The target is a phytocyanin domain-containing protein from Aspergillaceae.

Target sequence: MRIAKCLLVPLAGLVAASNTTEVDVGEDGLTYSPDTLHLSAGDKVEFHFYPGNHSVVQAAFDSPCHPKNDTSIFSGFIATTSNENESSTVFTVTINDTDPIWFYCGQTGHCQAGMVGVINPP

Starting minibinder sequence: VKKYRKKPSLEEIKEIFKELGLDVNEQIAQNFRMYLYFGDFDGAIFYLKQYYSEEEVEKIMDKV

All structures and effects on binding described here were computed, and none was measured.

The first variant carried Tyr51→His. For binding to the target, this change was predicted to be beneficial. Tyr51, in the binder's third helix, had only grazed the target's Asn53, and the histidine made no lasting contact with the target, so the contacts do not explain the gain. This variant became the running best.

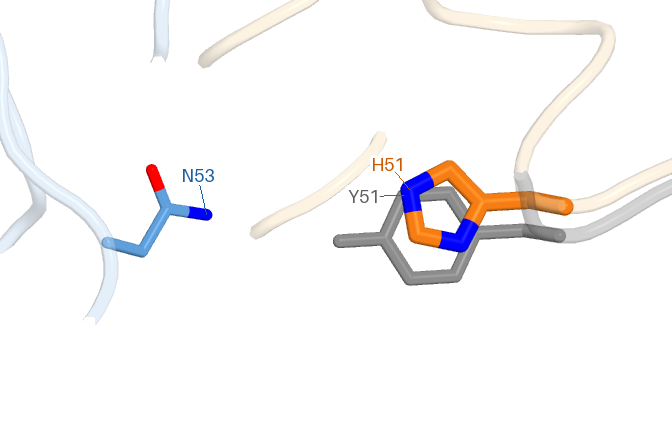
Tyr51→His near the target's Asn53, with the old side chain in gray, the new one in orange and target residues in blue. Each close-up shows one of several predicted models, with close polar atoms joined by dashes; the text goes by what most predictions agree on, which may be fewer bonds.

Gln27→Glu + Tyr37→Phe seemed to enhance predicted affinity. Both positions lie in the binder's second helix. Like the glutamine, Glu27 rested against the target's Gln107 and hydrogen-bonded to it, and its charged carboxylate may have been a stronger acceptor. Phe37 kept the ring contacts with the target's Pro67, Asn69 and Asp70 but gave up the tyrosine's hydrogen bond to the Asp70 backbone. The binder's Met34 also lost touch with Pro67. Both changes were carried forward, with their separate contributions unknown.

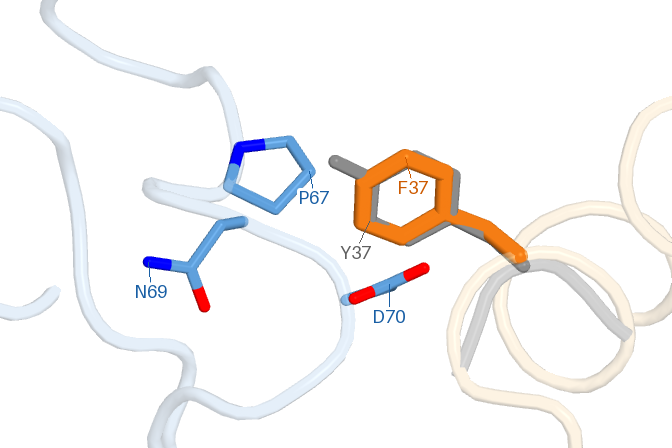
Tyr37→Phe beside the target's Pro67, Asn69 and Asp70.

On the matter of Phe37→Leu, modelled binding suffered. The phenyl ring had lain against the target's Pro67, Asn69 and Asp70, whereas leucine only brushed Pro67 and Asp70. New contacts from the binder's Met34 to Pro67 and from its Phe38 to the target's Ile73 did not make up the difference. A broad, flat ring probably covers this loop better than a smaller branched side chain. Phe37 stayed.

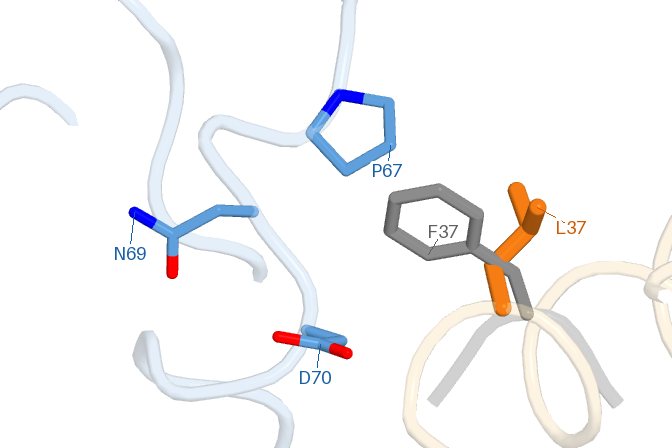
Phe37→Leu with the target's Pro67, Asn69 and Asp70.

For binding, Tyr35→Phe was computed to be detrimental. In the binder's second helix, Tyr35 had sat against the target's Phe74, Gly76 and Phe77 and hydrogen-bonded to the Phe77 backbone. Phenylalanine preserved the ring contacts but lost that bond. Since the two side chains differ only by a hydroxyl, the bond was the likely reason to prefer tyrosine, which was retained.

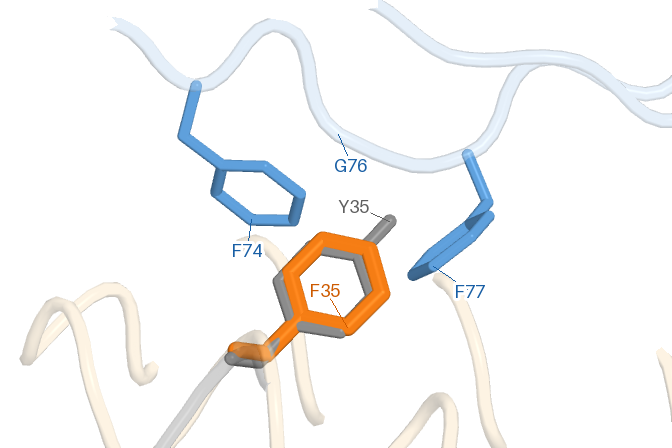
Tyr35→Phe against the target's Phe74, Gly76 and Phe77.

Lys7→His + Tyr35→Met seemed to diminish predicted affinity sharply. The variant could not be placed reliably on the target, so only the old contacts offer clues. Lys7, in a binder loop, had formed a salt bridge with the target's Asp70, which a mostly uncharged histidine would struggle to keep. Methionine offered neither the ring nor the hydroxyl of Tyr35. Either loss could have mattered, and neither change was kept.

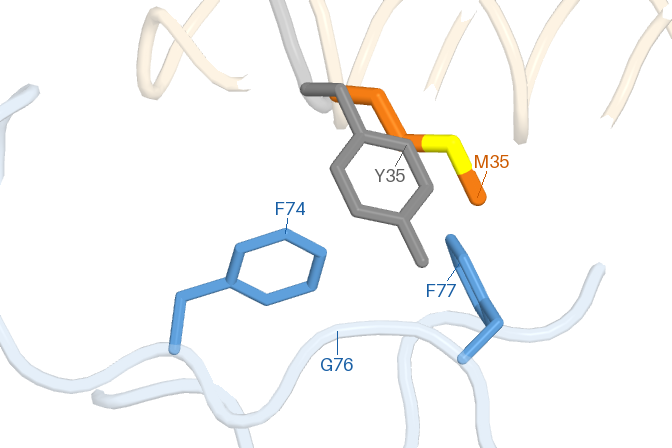
Tyr35→Met with the target's Phe74, Gly76 and Phe77.

With Gln30→Ile + Phe37→Arg, modelled binding suffered severely, and the position of the binder became uncertain. Gln30, in the binder's second helix, had hydrogen-bonded to the target's Thr108, which an isoleucine side chain cannot do. Arginine might in principle pair with the target's Asp70, but it replaced the ring covering Pro67 with a flexible, charged chain. The pair was discarded without showing which change cost more.

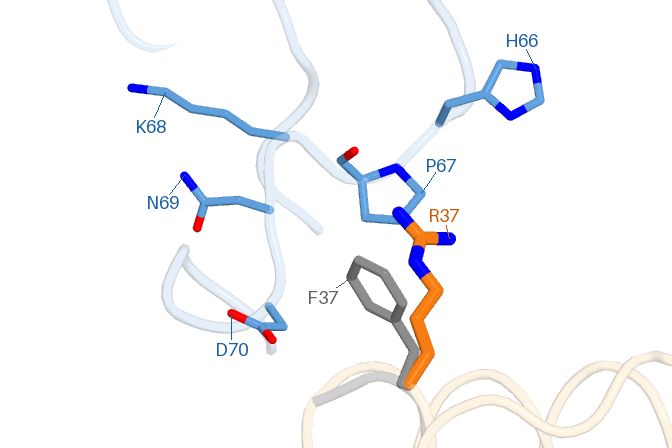
Phe37→Arg, overlaid on the earlier design's pose, beside the target loop from His66 to Asp70.

For binding to the target, Glu27→Asp + Asn31→His + Tyr35→Arg + Phe37→Val was predicted to be highly detrimental. No dependable arrangement of the complex emerged. The binder's Glu27 and Asn31 had both hydrogen-bonded to the target's Gln107, and Asn31 had also touched its Phe77. Shortening one side chain and enlarging the other may have disturbed those bonds, while the aromatic rings at binder positions 35 and 37 disappeared at the same time. The running best was unchanged.

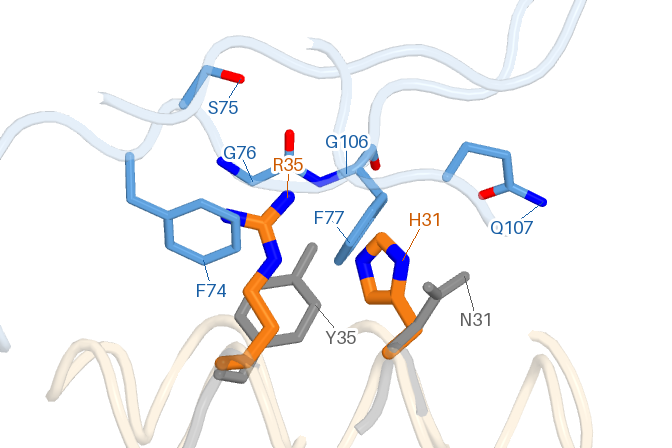
Tyr35→Arg and Asn31→His, superposed on the earlier design's pose, with the target's Phe74 to Phe77, Gly106 and Gln107.

Lys6→Gln + Met34→Leu seemed to leave predicted affinity about intact. In the binder's loop, the salt bridge from Lys6 to the target's Asp70 became a hydrogen bond from glutamine. In the second helix, Leu34 kept methionine's contacts with the target's Phe74 and Phe77 and also reached Pro67. Each replacement preserved much of the old chemistry, which may explain the tolerance, although opposing effects could have cancelled. The variant was not adopted.

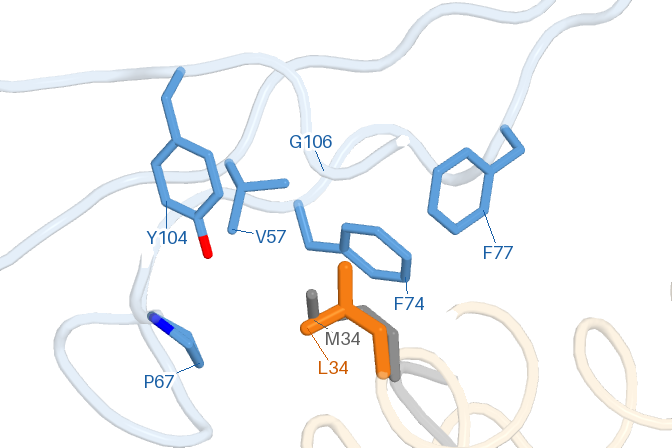
Met34→Leu among target residues including Val57, Pro67, Phe74 and Phe77.

On the matter of Lys7→Phe + Tyr35→Glu + Phe37→Arg + Phe38→Tyr, computed binding suffered greatly. The prediction gave no trustworthy picture of the complex. The changes removed the binder's Lys7 salt bridge to the target's Asp70 and put charges in place of two contacting rings. They also added a hydroxyl to Phe38, which had nestled from the second helix among the target's Val57, Pro67, Asp70 and Phe74. Shielding polar groups from water in such surroundings is probably costly, but no single change could be blamed. All were dropped.

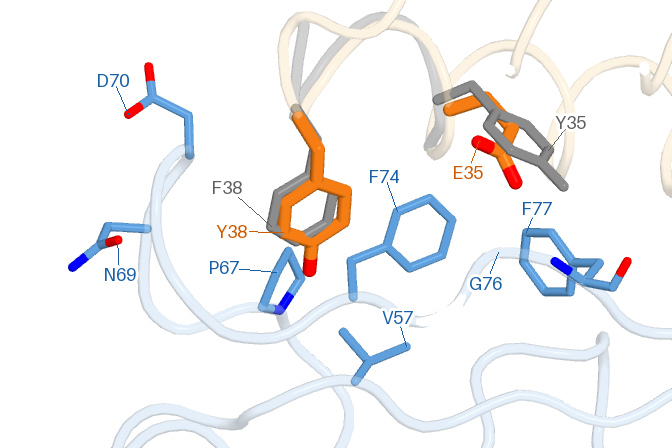
Phe38→Tyr and Tyr35→Glu, laid over the earlier design's pose, near the target's Val57, Pro67, Asp70, Phe74 and Phe77.

For binding, Pro8→Ile + Met34→Gln + Phe37→His + Phe38→His was modelled as strongly detrimental, and the binder found no convincing place on the target. Its loop residue Pro8 had made no regular contact. Met34, Phe37 and Phe38, however, had together covered the target's Val57, Pro67, Phe74 and Phe77. Making all three more polar plausibly weakened a hydrophobic fit, even though histidine is still a ring. The variant was set aside.

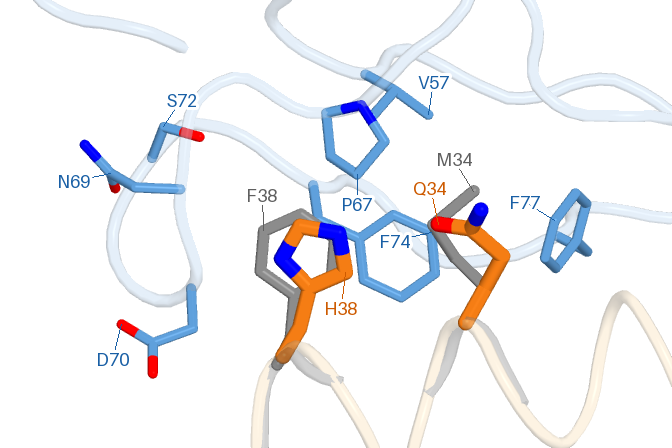
Phe38→His and Met34→Gln, shown on the earlier design's pose, with target residues including Val57, Pro67, Phe74 and Phe77.

Glu27→Ala + Phe37→Leu seemed to diminish computed affinity greatly, leaving the binding arrangement unresolved. Leu37 alone had been a milder setback and had still given a defined complex, so the further loss pointed to Ala27, at least alongside that leucine. A methyl group cannot make glutamate's hydrogen bond to the target's Gln107 and offers it much less surface. Glu27 and Phe37 remained.

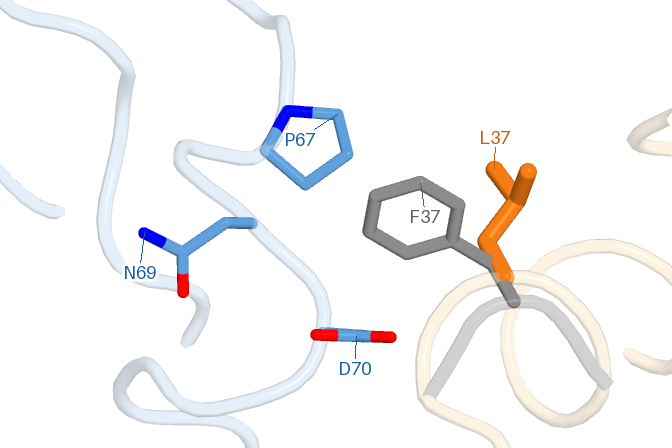
Phe37→Leu next to the target's Pro67, Asn69 and Asp70.

With Phe38→Trp, predicted binding suffered heavily. Tryptophan kept phenylalanine's contacts with the target's Val57, Pro67, Asp70 and Phe74, and it also touched Ser72 and hydrogen-bonded to that residue's backbone. The binder's Met34 gained a contact with Val57 as well. These additions do not explain the loss. The larger ring may have strained the fit, and added contacts evidently did not guarantee a better prediction. Phe38 was kept.

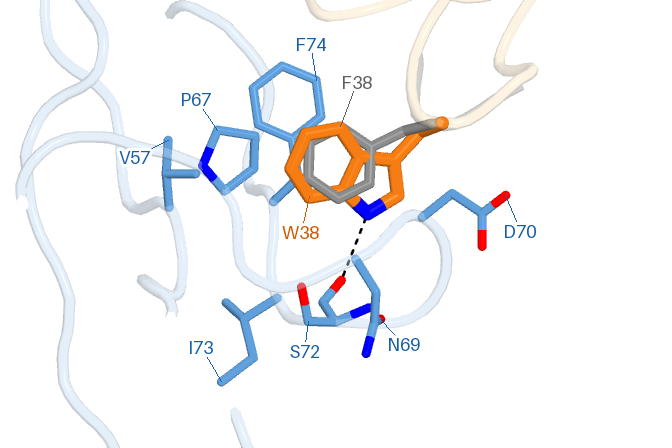
Phe38→Trp among target residues including Val57, Pro67, Asp70, Ser72 and Phe74.

For binding to the target, Tyr35→Leu was predicted to be very detrimental. Leucine still touched the target's Phe74 and Phe77 but lost both the Gly76 contact and the hydrogen bond to the Phe77 backbone. A new contact between the binder's Met34 and the target's Gly106 did not compensate. The loss exceeded that with phenylalanine, suggesting that the ring mattered in addition to the hydroxyl: glycine leaves the backbone exposed for a flat side chain to lie on. Tyr35 stayed.

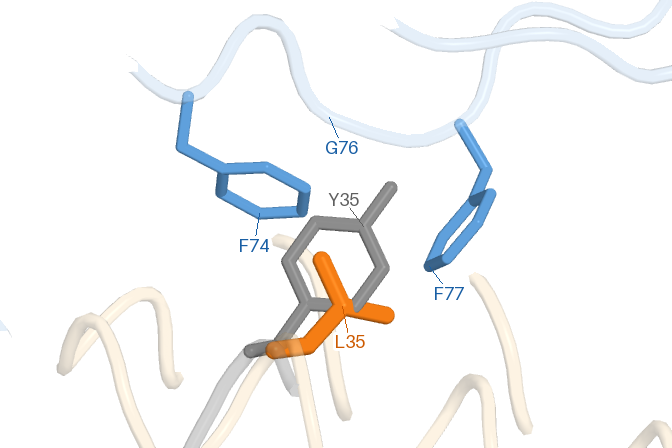
Tyr35→Leu beside the target's Phe74, Gly76 and Phe77.

Tyr35→Phe + Phe38→Asp seemed to diminish modelled affinity drastically, and no credible complex was obtained. Phe35 alone had cost less and kept its ring contacts, which implicated Asp38 in the extra damage. Aspartate would leave the target's Val57, Pro67 and Phe74 poorly covered and could repel its Asp70. Neither change was carried forward.

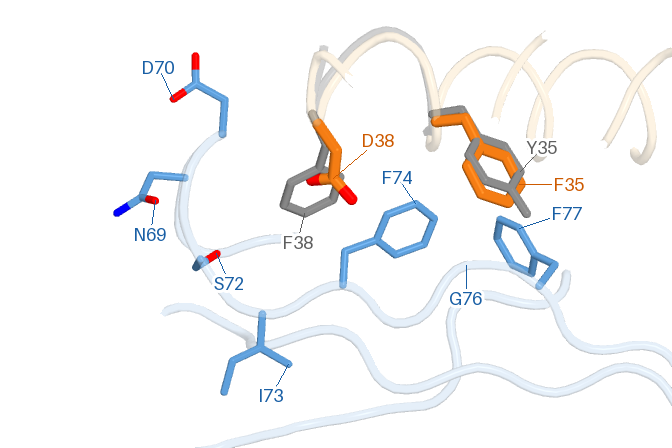
Phe38→Asp and Tyr35→Phe, overlaid on the earlier design's pose, near the target's Asp70, Phe74, Gly76 and Phe77.

On the matter of Pro8→Ile + Gln30→Asp, predicted binding improved. Asp30 preserved the hydrogen bond to the target's Thr108, and a short, charged acceptor may suit that hydroxyl well. Ile8, like the proline, made no persistent contact, but the binder's loop engaged the target differently: Lys6 now lay against Asp70, while Lys7 lost its salt bridge to it. Removing proline's backbone constraint may have allowed this shift. Either change could have supplied the gain, and both entered the running best.

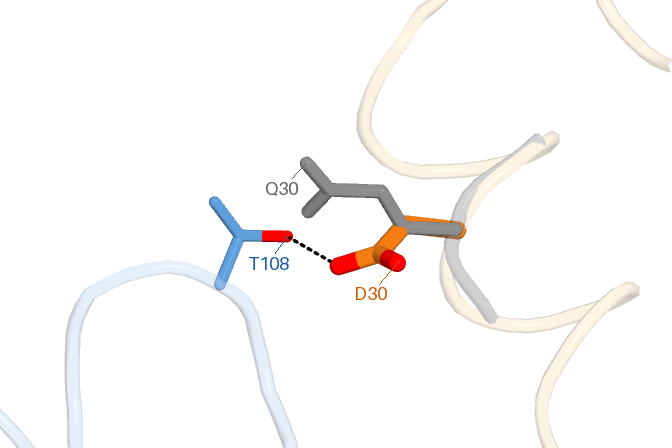
Gln30→Asp beside the target's Thr108.

For binding, Glu15→Lys + Asn31→Leu + Arg33→Lys + Val64→Ile was computed to be beneficial. Among these binder positions, only 31 was in regular contact with the target. Leucine gave up asparagine's hydrogen bond to the target's Gln107 and instead rested against both Gln107 and Phe77, where a nonpolar side chain would suit the aromatic ring. That is a plausible source of the gain, but indirect effects from position 15 in the first helix, 33 in the second or 64 at the chain's end could not be excluded. All four changes were kept.

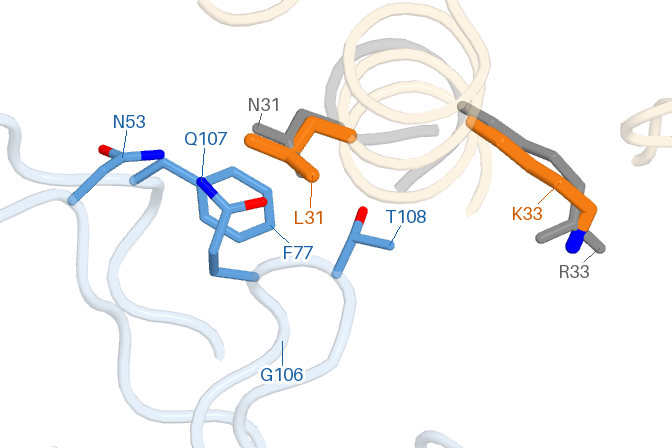
Asn31→Leu and Arg33→Lys with target residues including Phe77, Gln107 and Thr108.

Phe37→Tyr seemed to leave predicted affinity essentially intact. The ring still met the target's Pro67, Asn69 and Asp70, the hydrogen bond to the Asp70 backbone returned, and the binder's Met34 regained contact with Pro67. Unlike at position 35, the hydroxyl brought no clear advantage. This hinted that Glu27 had driven the earlier gain from Gln27→Glu + Tyr37→Phe, although the surrounding sequence had since changed. The running best kept Phe37.

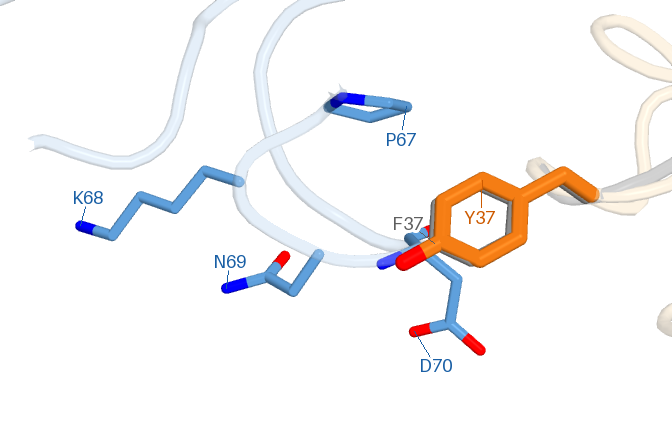
Phe37→Tyr with the target's Pro67, Lys68, Asn69 and Asp70.

The best design overall was therefore the variant that introduced Leu31. It was predicted to bind far better than the starting design, with a confidently modelled interface. In all, it carried Pro8→Ile + Glu15→Lys + Gln27→Glu + Gln30→Asp + Asn31→Leu + Arg33→Lys + Tyr37→Phe + Tyr51→His + Val64→Ile.

Final sequence: VKKYRKKISLEEIKKIFKELGLDVNEEIADLFKMYLFFGDFDGAIFYLKQHYSEEEVEKIMDKI

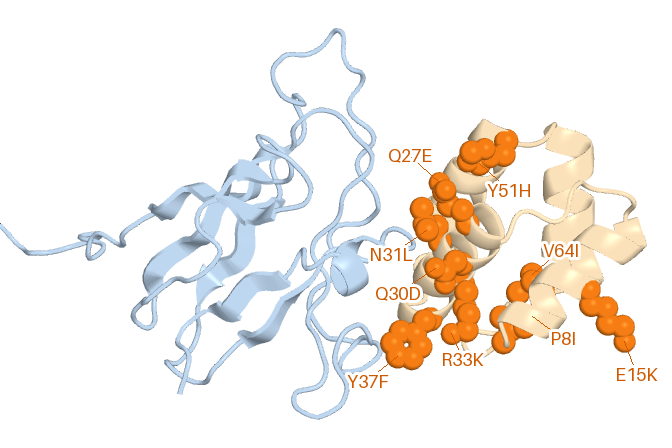
The whole final complex, with the target in pale blue, the binder in pale orange and the side chains that differ from the start as orange spheres.

Against this target, the predictions favored a binder whose second helix presents a hydrophobic, largely aromatic face to the target's loops. Binder position 35 did best with tyrosine, whose ring lay against the target's Phe74, Gly76 and Phe77 while its hydroxyl could reach the Phe77 backbone. Position 38 did best with phenylalanine, fitted among the target's Val57, Pro67, Asp70 and Phe74. Position 37 called for a ring over the target's Pro67, Asn69 and Asp70, with phenylalanine and tyrosine about equal. Methionine at 34, or apparently leucine, and leucine at 31 completed the nonpolar face.

Around that face, the favored designs had hydrogen-bond acceptors, with Glu27 meeting the target's Gln107 and Asp30 its Thr108, and a loop lysine at position 6 paired with the target's Asp70. The support for these residues, as for Leu31, came from combined changes. The predictions argued against leucine at binder positions 35 or 37, removing the Tyr35 hydroxyl, enlarging Phe38 to tryptophan and, at least alongside Leu37, trimming Glu27 to alanine. Every combination that put a charge at 35, 37 or 38 was also strongly disfavored.